Mutations in a minibinder against a bacterial universal stress protein

An arginine near the end of a helix marked the site on the target, a bacterial universal stress protein, placing a positive charge beside a largely nonpolar strand. All structures and binding outcomes here were computed, with no affinity measurements behind them.

Target sequence: MERWLNVRRVLTPIDFSDNSRLIAESAAYMAGKFGAAMYLIFVVQNFEDYSGFFVPQMSMPNLETELVEGAEDKMENFCKEMQPICDKFGVSELQSRVFMGDVAEQIVDFATEIESDMIIMGTHGYKGLEKIMFGSVADKIVRGAQCPVMTINPYTCCKDSKKE

Starting binder: MLAQKLKSKEKAKELMKEILKKFGDNYSFEEEDDSMYGYARSDDLDVDVEGRKEEEGGKTSWILYVEPSRNKDMLFEFYMKLIALLKKR

In silico complex, binder last:
């Protein structure tokens, strides 16, 4: 009987990069061991920090809507691929969200909103070069999150090459 | 690796020592003004814990970074026990 098994919701940021699948699968493996729900999040980066020189050529609300809809399509496909993996690992529910804004801020805010028990995310570190070094986004998430943040580097050996 | 934010140096030091005692037969601990470092060794795992002082908008906090190494077969059990320890606080 383990009182520490009270992990109900896990949040995993993705960016649709080559590593996103490995990170999401690793997070699903961990979430499944707890029987937790898994939330995937992607943040469309906000254009507010630029002058908007190319935006006036189109209606600004339409451009933002198109970017979010495109990201939602990518997320939908990603979740379709992840659903059987989540089922295999025992994840209780797979949900996703797409936001627009500051990447770290949106992730931390959503983690708070859903009362996430942990964030599981990738790192920008390289195999053999990792210490406690992150990209600026990951660093901001670690500093802002109210829950533990676990980083996963799929290149650090443990399970990627061995049959088990 | 797992990172946990804490409100004070005293809380970070308490948590670090609790982790080191839980996961090692022997451990060492070093403390400086803006950092701390602990290491624990057992037959199955090595655990490195680093604490760093962070200042944000005039407010001070501490972050502990916990990293296990060696025996990959024990990593999941390690993280589950670590998370349980954090949730008790």
């Amino acid at each position: 009987m383990e009182r520490w098994l009270n992990v109900r919701r896990v949040l995993t940021p993705i960016d649709f990069s080559d590593n996103s699948r490995l990170i999401a699968e690793s997070a699903a493996y961990m979430a499944g061991k707890f029987g937790a729900a898994m939330y995937l999040i992607f943040v469309v980066q906000n254009f507010e920090d630029y002058s908007g020189f190319f935006v006036p050529q189109m209606s600004m609300p339409n451009l933002e809507t198109e970017l979010v809809e495109g990201a939602e399509d990518k997320m939908e496909n990603f979740c379709k691929e992840m659903q059987p993996i989540c089922d295999k690992f025992g994840v209780s529910e797979l949900q996703s969200r797409v936001f627009m804004g500051d990447v770290a801020e949106q992730i931390v805010d959503f983690a708070t909103e859903i009362e996430s028990d942990m964030i599981i995310m990738g790192t920008h570190g390289y195999k053999g070069l990792e210490k406690i070094m992150f990209g600026s986004v990951a660093d901001k998430i670690v500093r802002g999150a109210q829950c533990p943040v676990m980083t996963i580097n799929p290149y650090t050996c443990c399970k990627d090459s061995k049959k088990e | 690796m797992l990172a946990q934010k804490l409100k004070s140096k005293e809380k970070a030091k308490e948590l670090m020592k609790e982790i080191l005692k839980k996961f090692g037969d022997n451990y060492s601990f070093e403390e400086e003004d803006d950092s701390m470092y602990g290491y624990a060794r057992s037959d199955d795992l090595d655990v490195d814990v680093e604490g760093r002082k962070e200042e944000e908008g005039g407010k001070t906090s501490w972050i502990l970074y916990v990293e296990p190494s060696r025996n990959k077969d024990m990593l999941f059990e390690f993280y589950m026990k670590l998370i349980a320890l954090l949730k008790k606080r």

The binder's first strand paired with the target strand, its second helix lay against target M30, K33, F34 and M150, and its E54 formed a salt bridge with the arginine, R143. Each trial was built on and compared with the best design so far, called the reference, and only beneficial trials were carried forward. Mutated positions always belong to the binder.

Trial 1, M to F at position 1 with A to M at position 3, was predicted to be strongly deleterious. The original residues had made backbone hydrogen bonds with target T151 and V149, respectively. The variant could not be placed reliably, perhaps because bulkier side chains obstructed strand pairing.

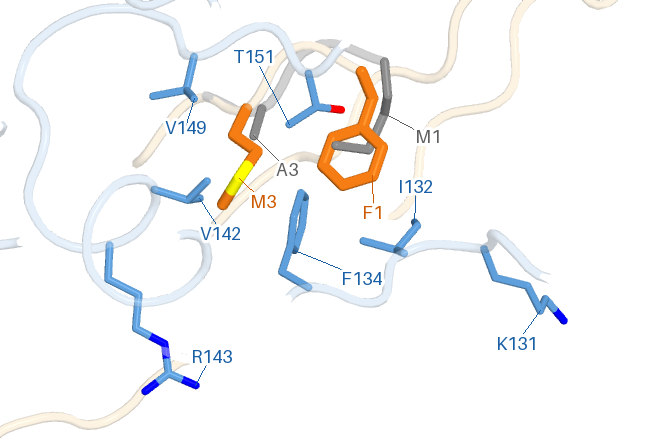
M1F and A3M on the earlier pose, with old side chains gray, new ones orange and target residues, including F134, V142 and T151, blue. Throughout, dashed lines are the polar contacts of just the one model drawn; the text follows the consensus of the predictions, so the two can differ.

Trial 2 combined K to G at position 5 with R to M at position 52 and was predicted to be deleterious. K5 had rested against target R143 and hydrogen-bonded to its backbone, while R52 grazed target I132. No dependable pose emerged; glycine may have removed an anchor and loosened the strand.

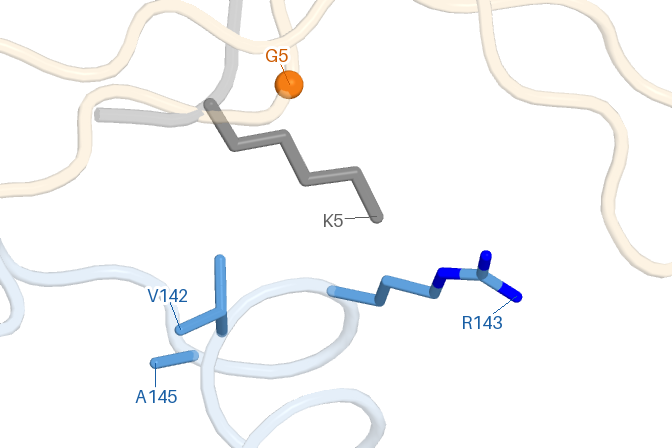
K5G on the earlier pose, near target V142, R143 and A145.

In trial 3, I to L at position 83 with A to P at position 84 was predicted to be strongly deleterious. I83 had packed against target F34 and M118, and A84 had brushed target W4. Placement became uncertain, plausibly because proline disrupted the second helix, although leucine may have contributed.

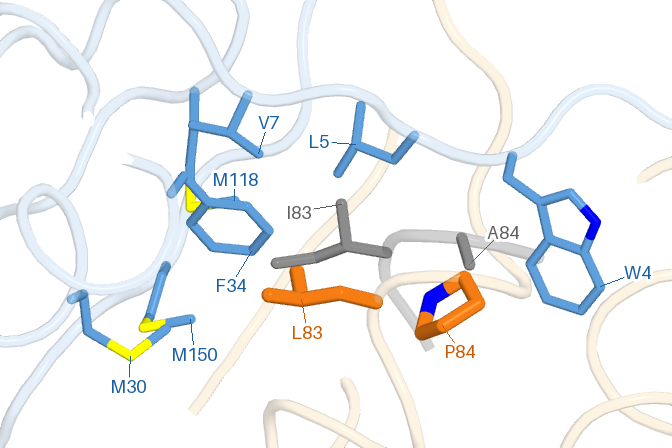
I83L and A84P with target W4, F34 and M118.

Q to H at position 4 and K to F at position 5, in trial 4, were together predicted to be deleterious. Q4 had scarcely reached target P148, and the new arrangement was unresolved. Like glycine, phenylalanine lacks lysine's side-chain hydrogen-bond donor, suggesting that the bond to target R143 mattered.

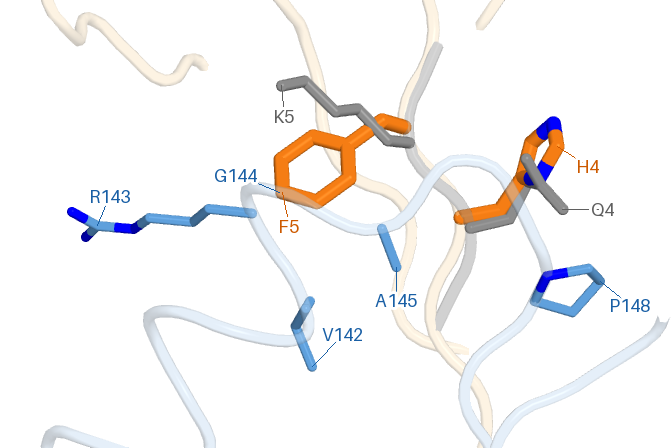
Q4H and K5F on the earlier pose, near target R143 and P148.

Trial 5, L to I at position 2 with E to D at position 56, was predicted to be beneficial and became the reference. Position 2 moved its packing from target P148 to M150, position 56 lost a marginal contact with target R143, and binder Y65 left target I132. Isoleucine's preference for strands may have helped, but neither mutation was tested alone.

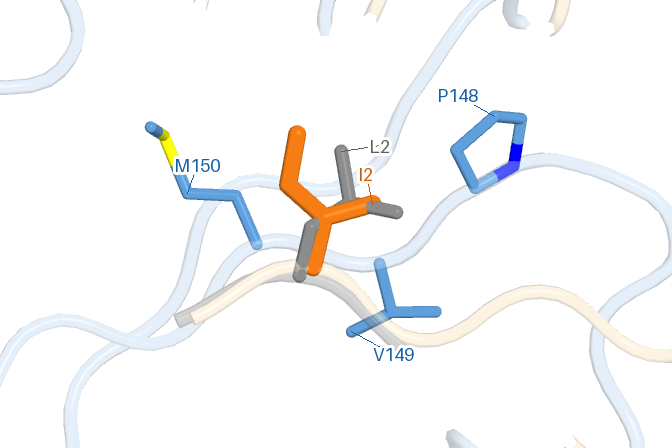
L2I with target P148, V149 and M150.

For trial 6, I to M at position 63 with Y to R at position 65 was predicted to be deleterious. The pose shifted, although methionine kept isoleucine's contacts with target V142 and R143. Y65 had lain against target V142, whereas the new arginine approached target R143, suggesting charge repulsion.

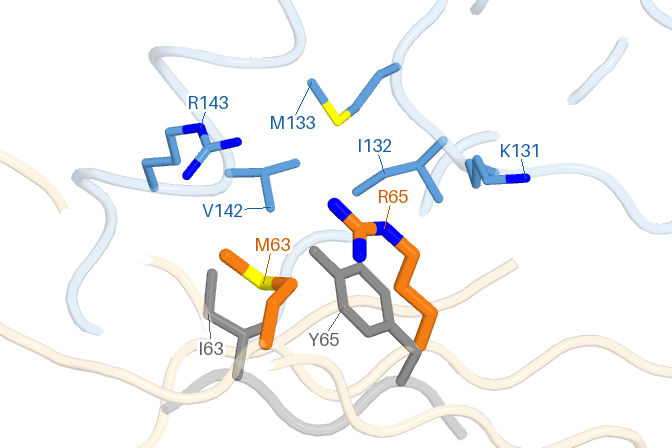
I63M and Y65R with target I132, V142 and R143.

Trial 7 paired Y to V at position 79 with K to Y at position 88 and was predicted to be neutral. Valine retained target M150 and added M30, while position 88 stayed unengaged. Binder I83 exchanged target F34 for P148, and the helix lost packing against target Y29 and K33, so gains and losses may have cancelled.

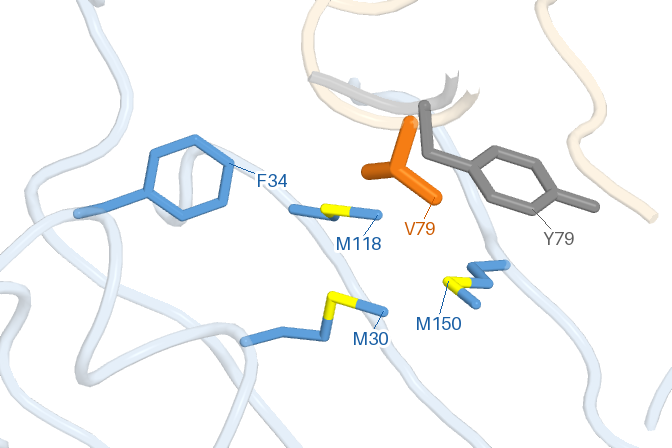
Y79V with target M30, F34 and M150.

In trial 8, A to I at position 3 with I to R at position 63 was predicted to be strongly deleterious. Both original side chains had touched target V142, and no reliable complex resulted. Crowding there, or repulsion from target R143, could have been responsible.

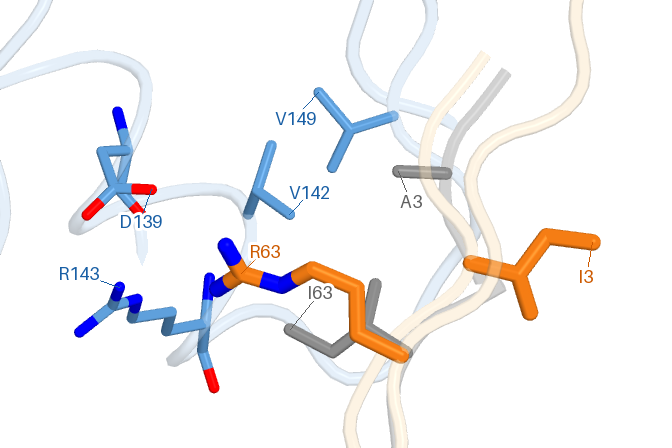
A3I and I63R on the earlier pose, near target V142, R143 and V149.

Trial 9, I to F at position 2 with E to I at position 77, was predicted to be strongly deleterious. The binder's placement became doubtful. Since I2 had met target M150 and E77 had no stable partner, a poorly fitting aromatic ring was one plausible cause.

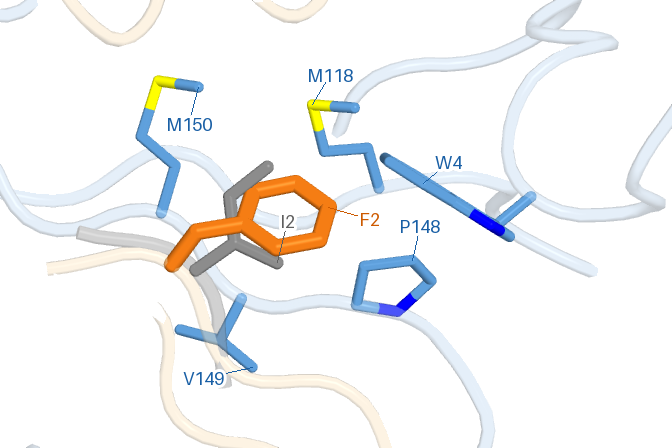
I2F with target M118, P148 and M150.

M to E at position 80 and K to A at position 87, in trial 10, were predicted to be beneficial together and entered the reference. Position 80 kept target K33 but lost F34. Position 87 traded a salt bridge with target D117 for glancing contacts with target L5, N6 and V7. Attraction between glutamate and K33 may have outweighed these losses.

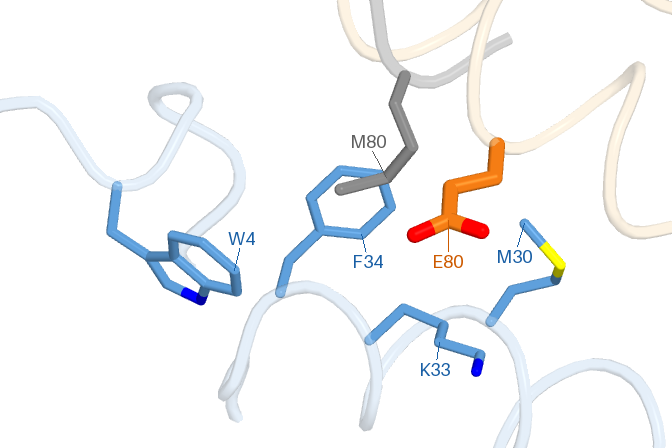
M80E with target M30, K33 and F34.

Trial 11 introduced A to T at position 3 and I to R at position 83, and was predicted to be strongly deleterious. A3 had contacted target V142 and V149, and I83 target F34 and M118. The variant had no credible pose, possibly because it brought a charge into the latter nonpolar patch.

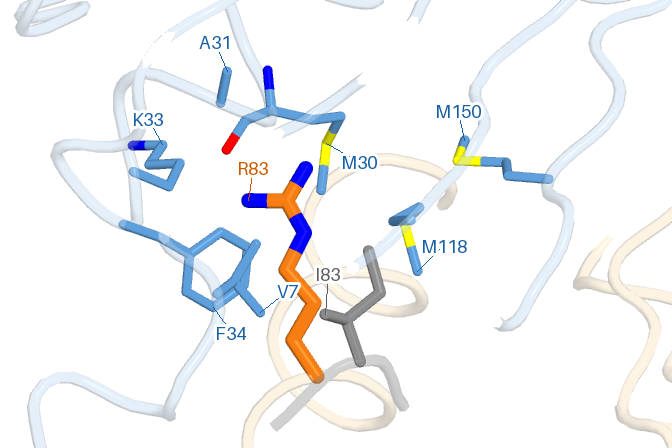
I83R on the earlier pose, near target F34, M118 and M150.

In trial 12, E to Q at position 50 with E to S at position 80 was predicted to be deleterious. Position 50 lost a faint contact with target I132. Serine only skimmed target M30 and F34 and no longer reached K33, consistent with a preference for a longer, acidic side chain.

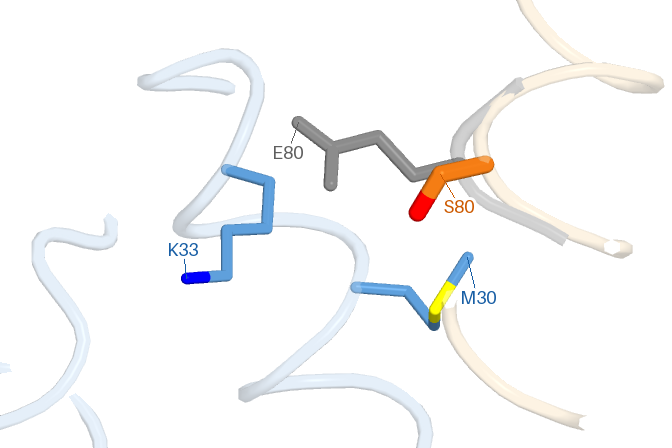
E80S with target M30 and K33.

Trial 13, A to F at position 3 with V to L at position 49, was predicted to be strongly deleterious. V49 had made no lasting target contact, and the variant could not be positioned with confidence. The ring probably exceeded the space beside target V142.

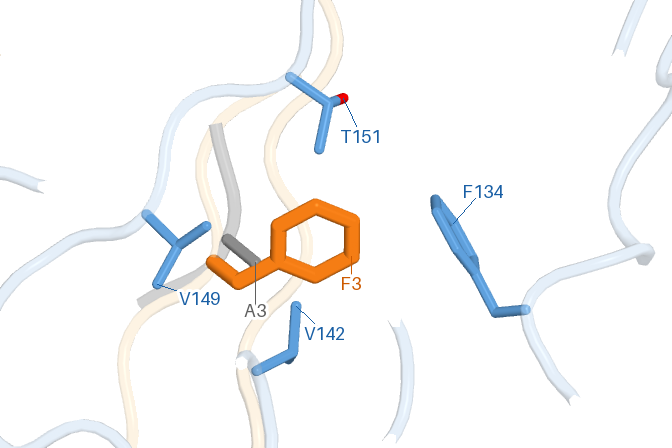
A3F with target F134, V142 and V149.

For trial 14, E to I at position 67 with D to W at position 73 was predicted to be neutral. Isoleucine gained target I132, while position 73 lost a slight contact with target D160. Binder F76 and A84 also reached target M150 and W4, respectively. The contacts did not explain why this added packing brought no benefit.

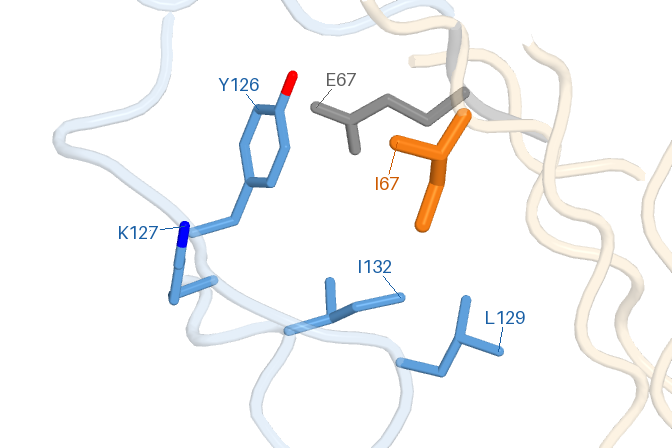
E67I with target Y126, L129 and I132.

Trial 15, A to T at position 3 with Q to F at position 4, was predicted to be strongly beneficial and became the reference. Threonine preserved the contacts with target V142 and V149, while phenylalanine packed against target L5 and P148, which glutamine had hardly engaged. The pose shifted, adding hydrogen bonds from binder M1 to target T151 and from binder K5 to target A145, although some packing, including that against target M118, was lost.

The new aromatic contacts may have driven the gain, but were not isolated. Threonine's acceptance here suggested that arginine at position 83 had been the main liability in trial 11.

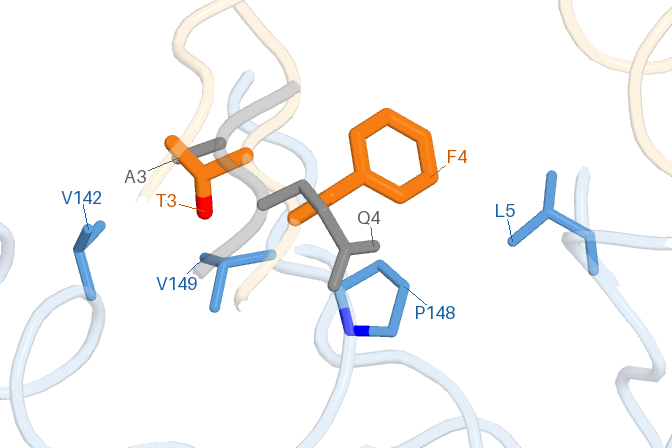
A3T and Q4F with target L5, V142, P148 and V149.

In trial 16, M to Y at position 1 with K to I at position 72 was predicted to be strongly deleterious. Tyrosine kept the hydrogen bonds to target T151 and added packing there, while position 72 lost light contacts with target T156 and C157. Binder L75 and Y79 parted from target I152 and M30, respectively, so the cost may have lain in the seating of the helix.

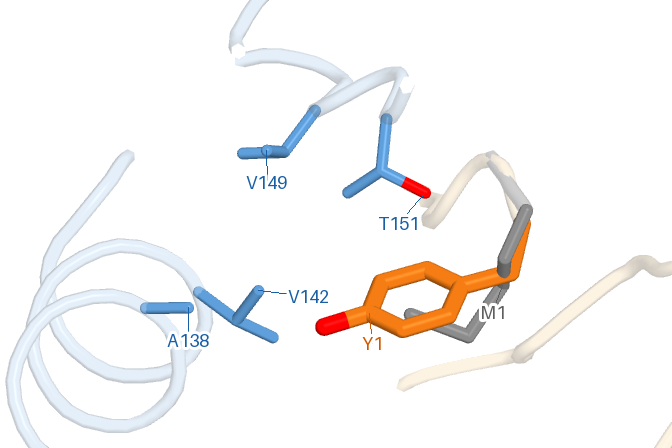
M1Y with target V142, V149 and T151.

Trial 17 combined I to G at position 2 with D to Y at position 73 and was predicted to be strongly deleterious. Glycine gave up close packing against target P148 and M150, and position 73 left target K159 to graze D160. Binder F4 also lost target L5, and the helix contacts rearranged. A more flexible, less well packed first strand was a possible explanation.

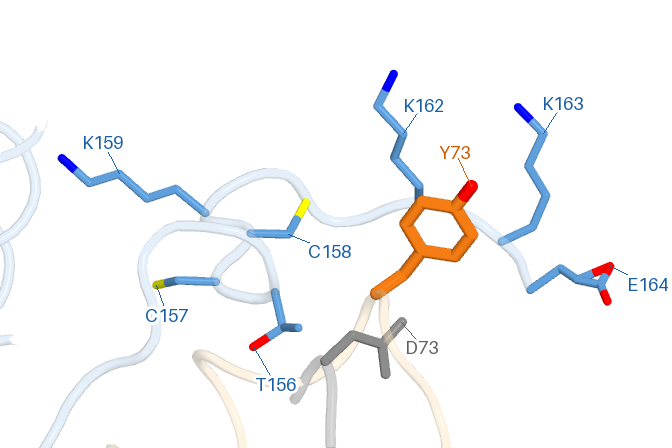
D73Y with target C157, C158 and K159.

The best design overall came from trial 15 and carried L2I, A3T, Q4F, E56D, M80E and K87A. Together these were predicted to be strongly beneficial relative to the start, with a confidently modelled interface.

Final binder: MITFKLKSKEKAKELMKEILKKFGDNYSFEEEDDSMYGYARSDDLDVDVEGRKEEDGGKTSWILYVEPSRNKDMLFEFYEKLIALLAKR

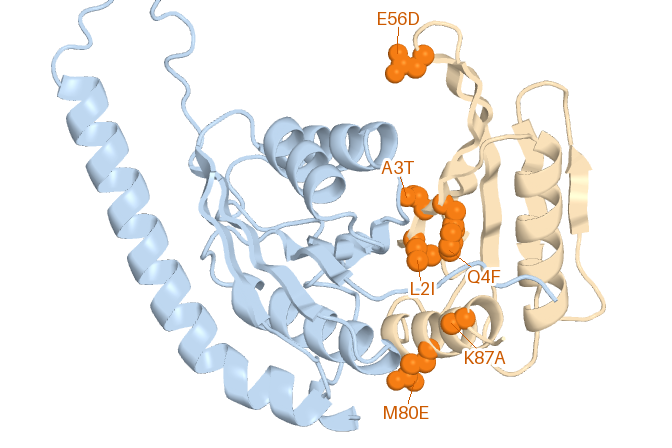
The final complex, with the target pale blue, the binder pale orange and side chains differing from the start as orange spheres.

The predictions favored a binder strand paired with target T151 and V149 through positions 1 and 3. It carried isoleucine at 2 against target P148 and M150, a small residue at 3 beside target V142, an aromatic at 4 against target L5 and P148, and lysine at 5 to hydrogen-bond to the target backbone. Target R143 was met by the binder's nonpolar I63 and acidic E54.

On the second helix, they favored hydrophobic residues at 75, 76, 79 and 83 over target M30, F34, M150 and I152, and glutamate at 80, which in the final model formed a salt bridge with target K33 and a hydrogen bond with target Y29. Binder L6, L86 and the first helix gathered around target W4. Features to avoid, all inferred from paired mutations, were bulk at position 3, aromatics at 1 or 2, glycine at 2, loss of lysine at 5, proline in the second helix, and arginine at 63, 65 or 83.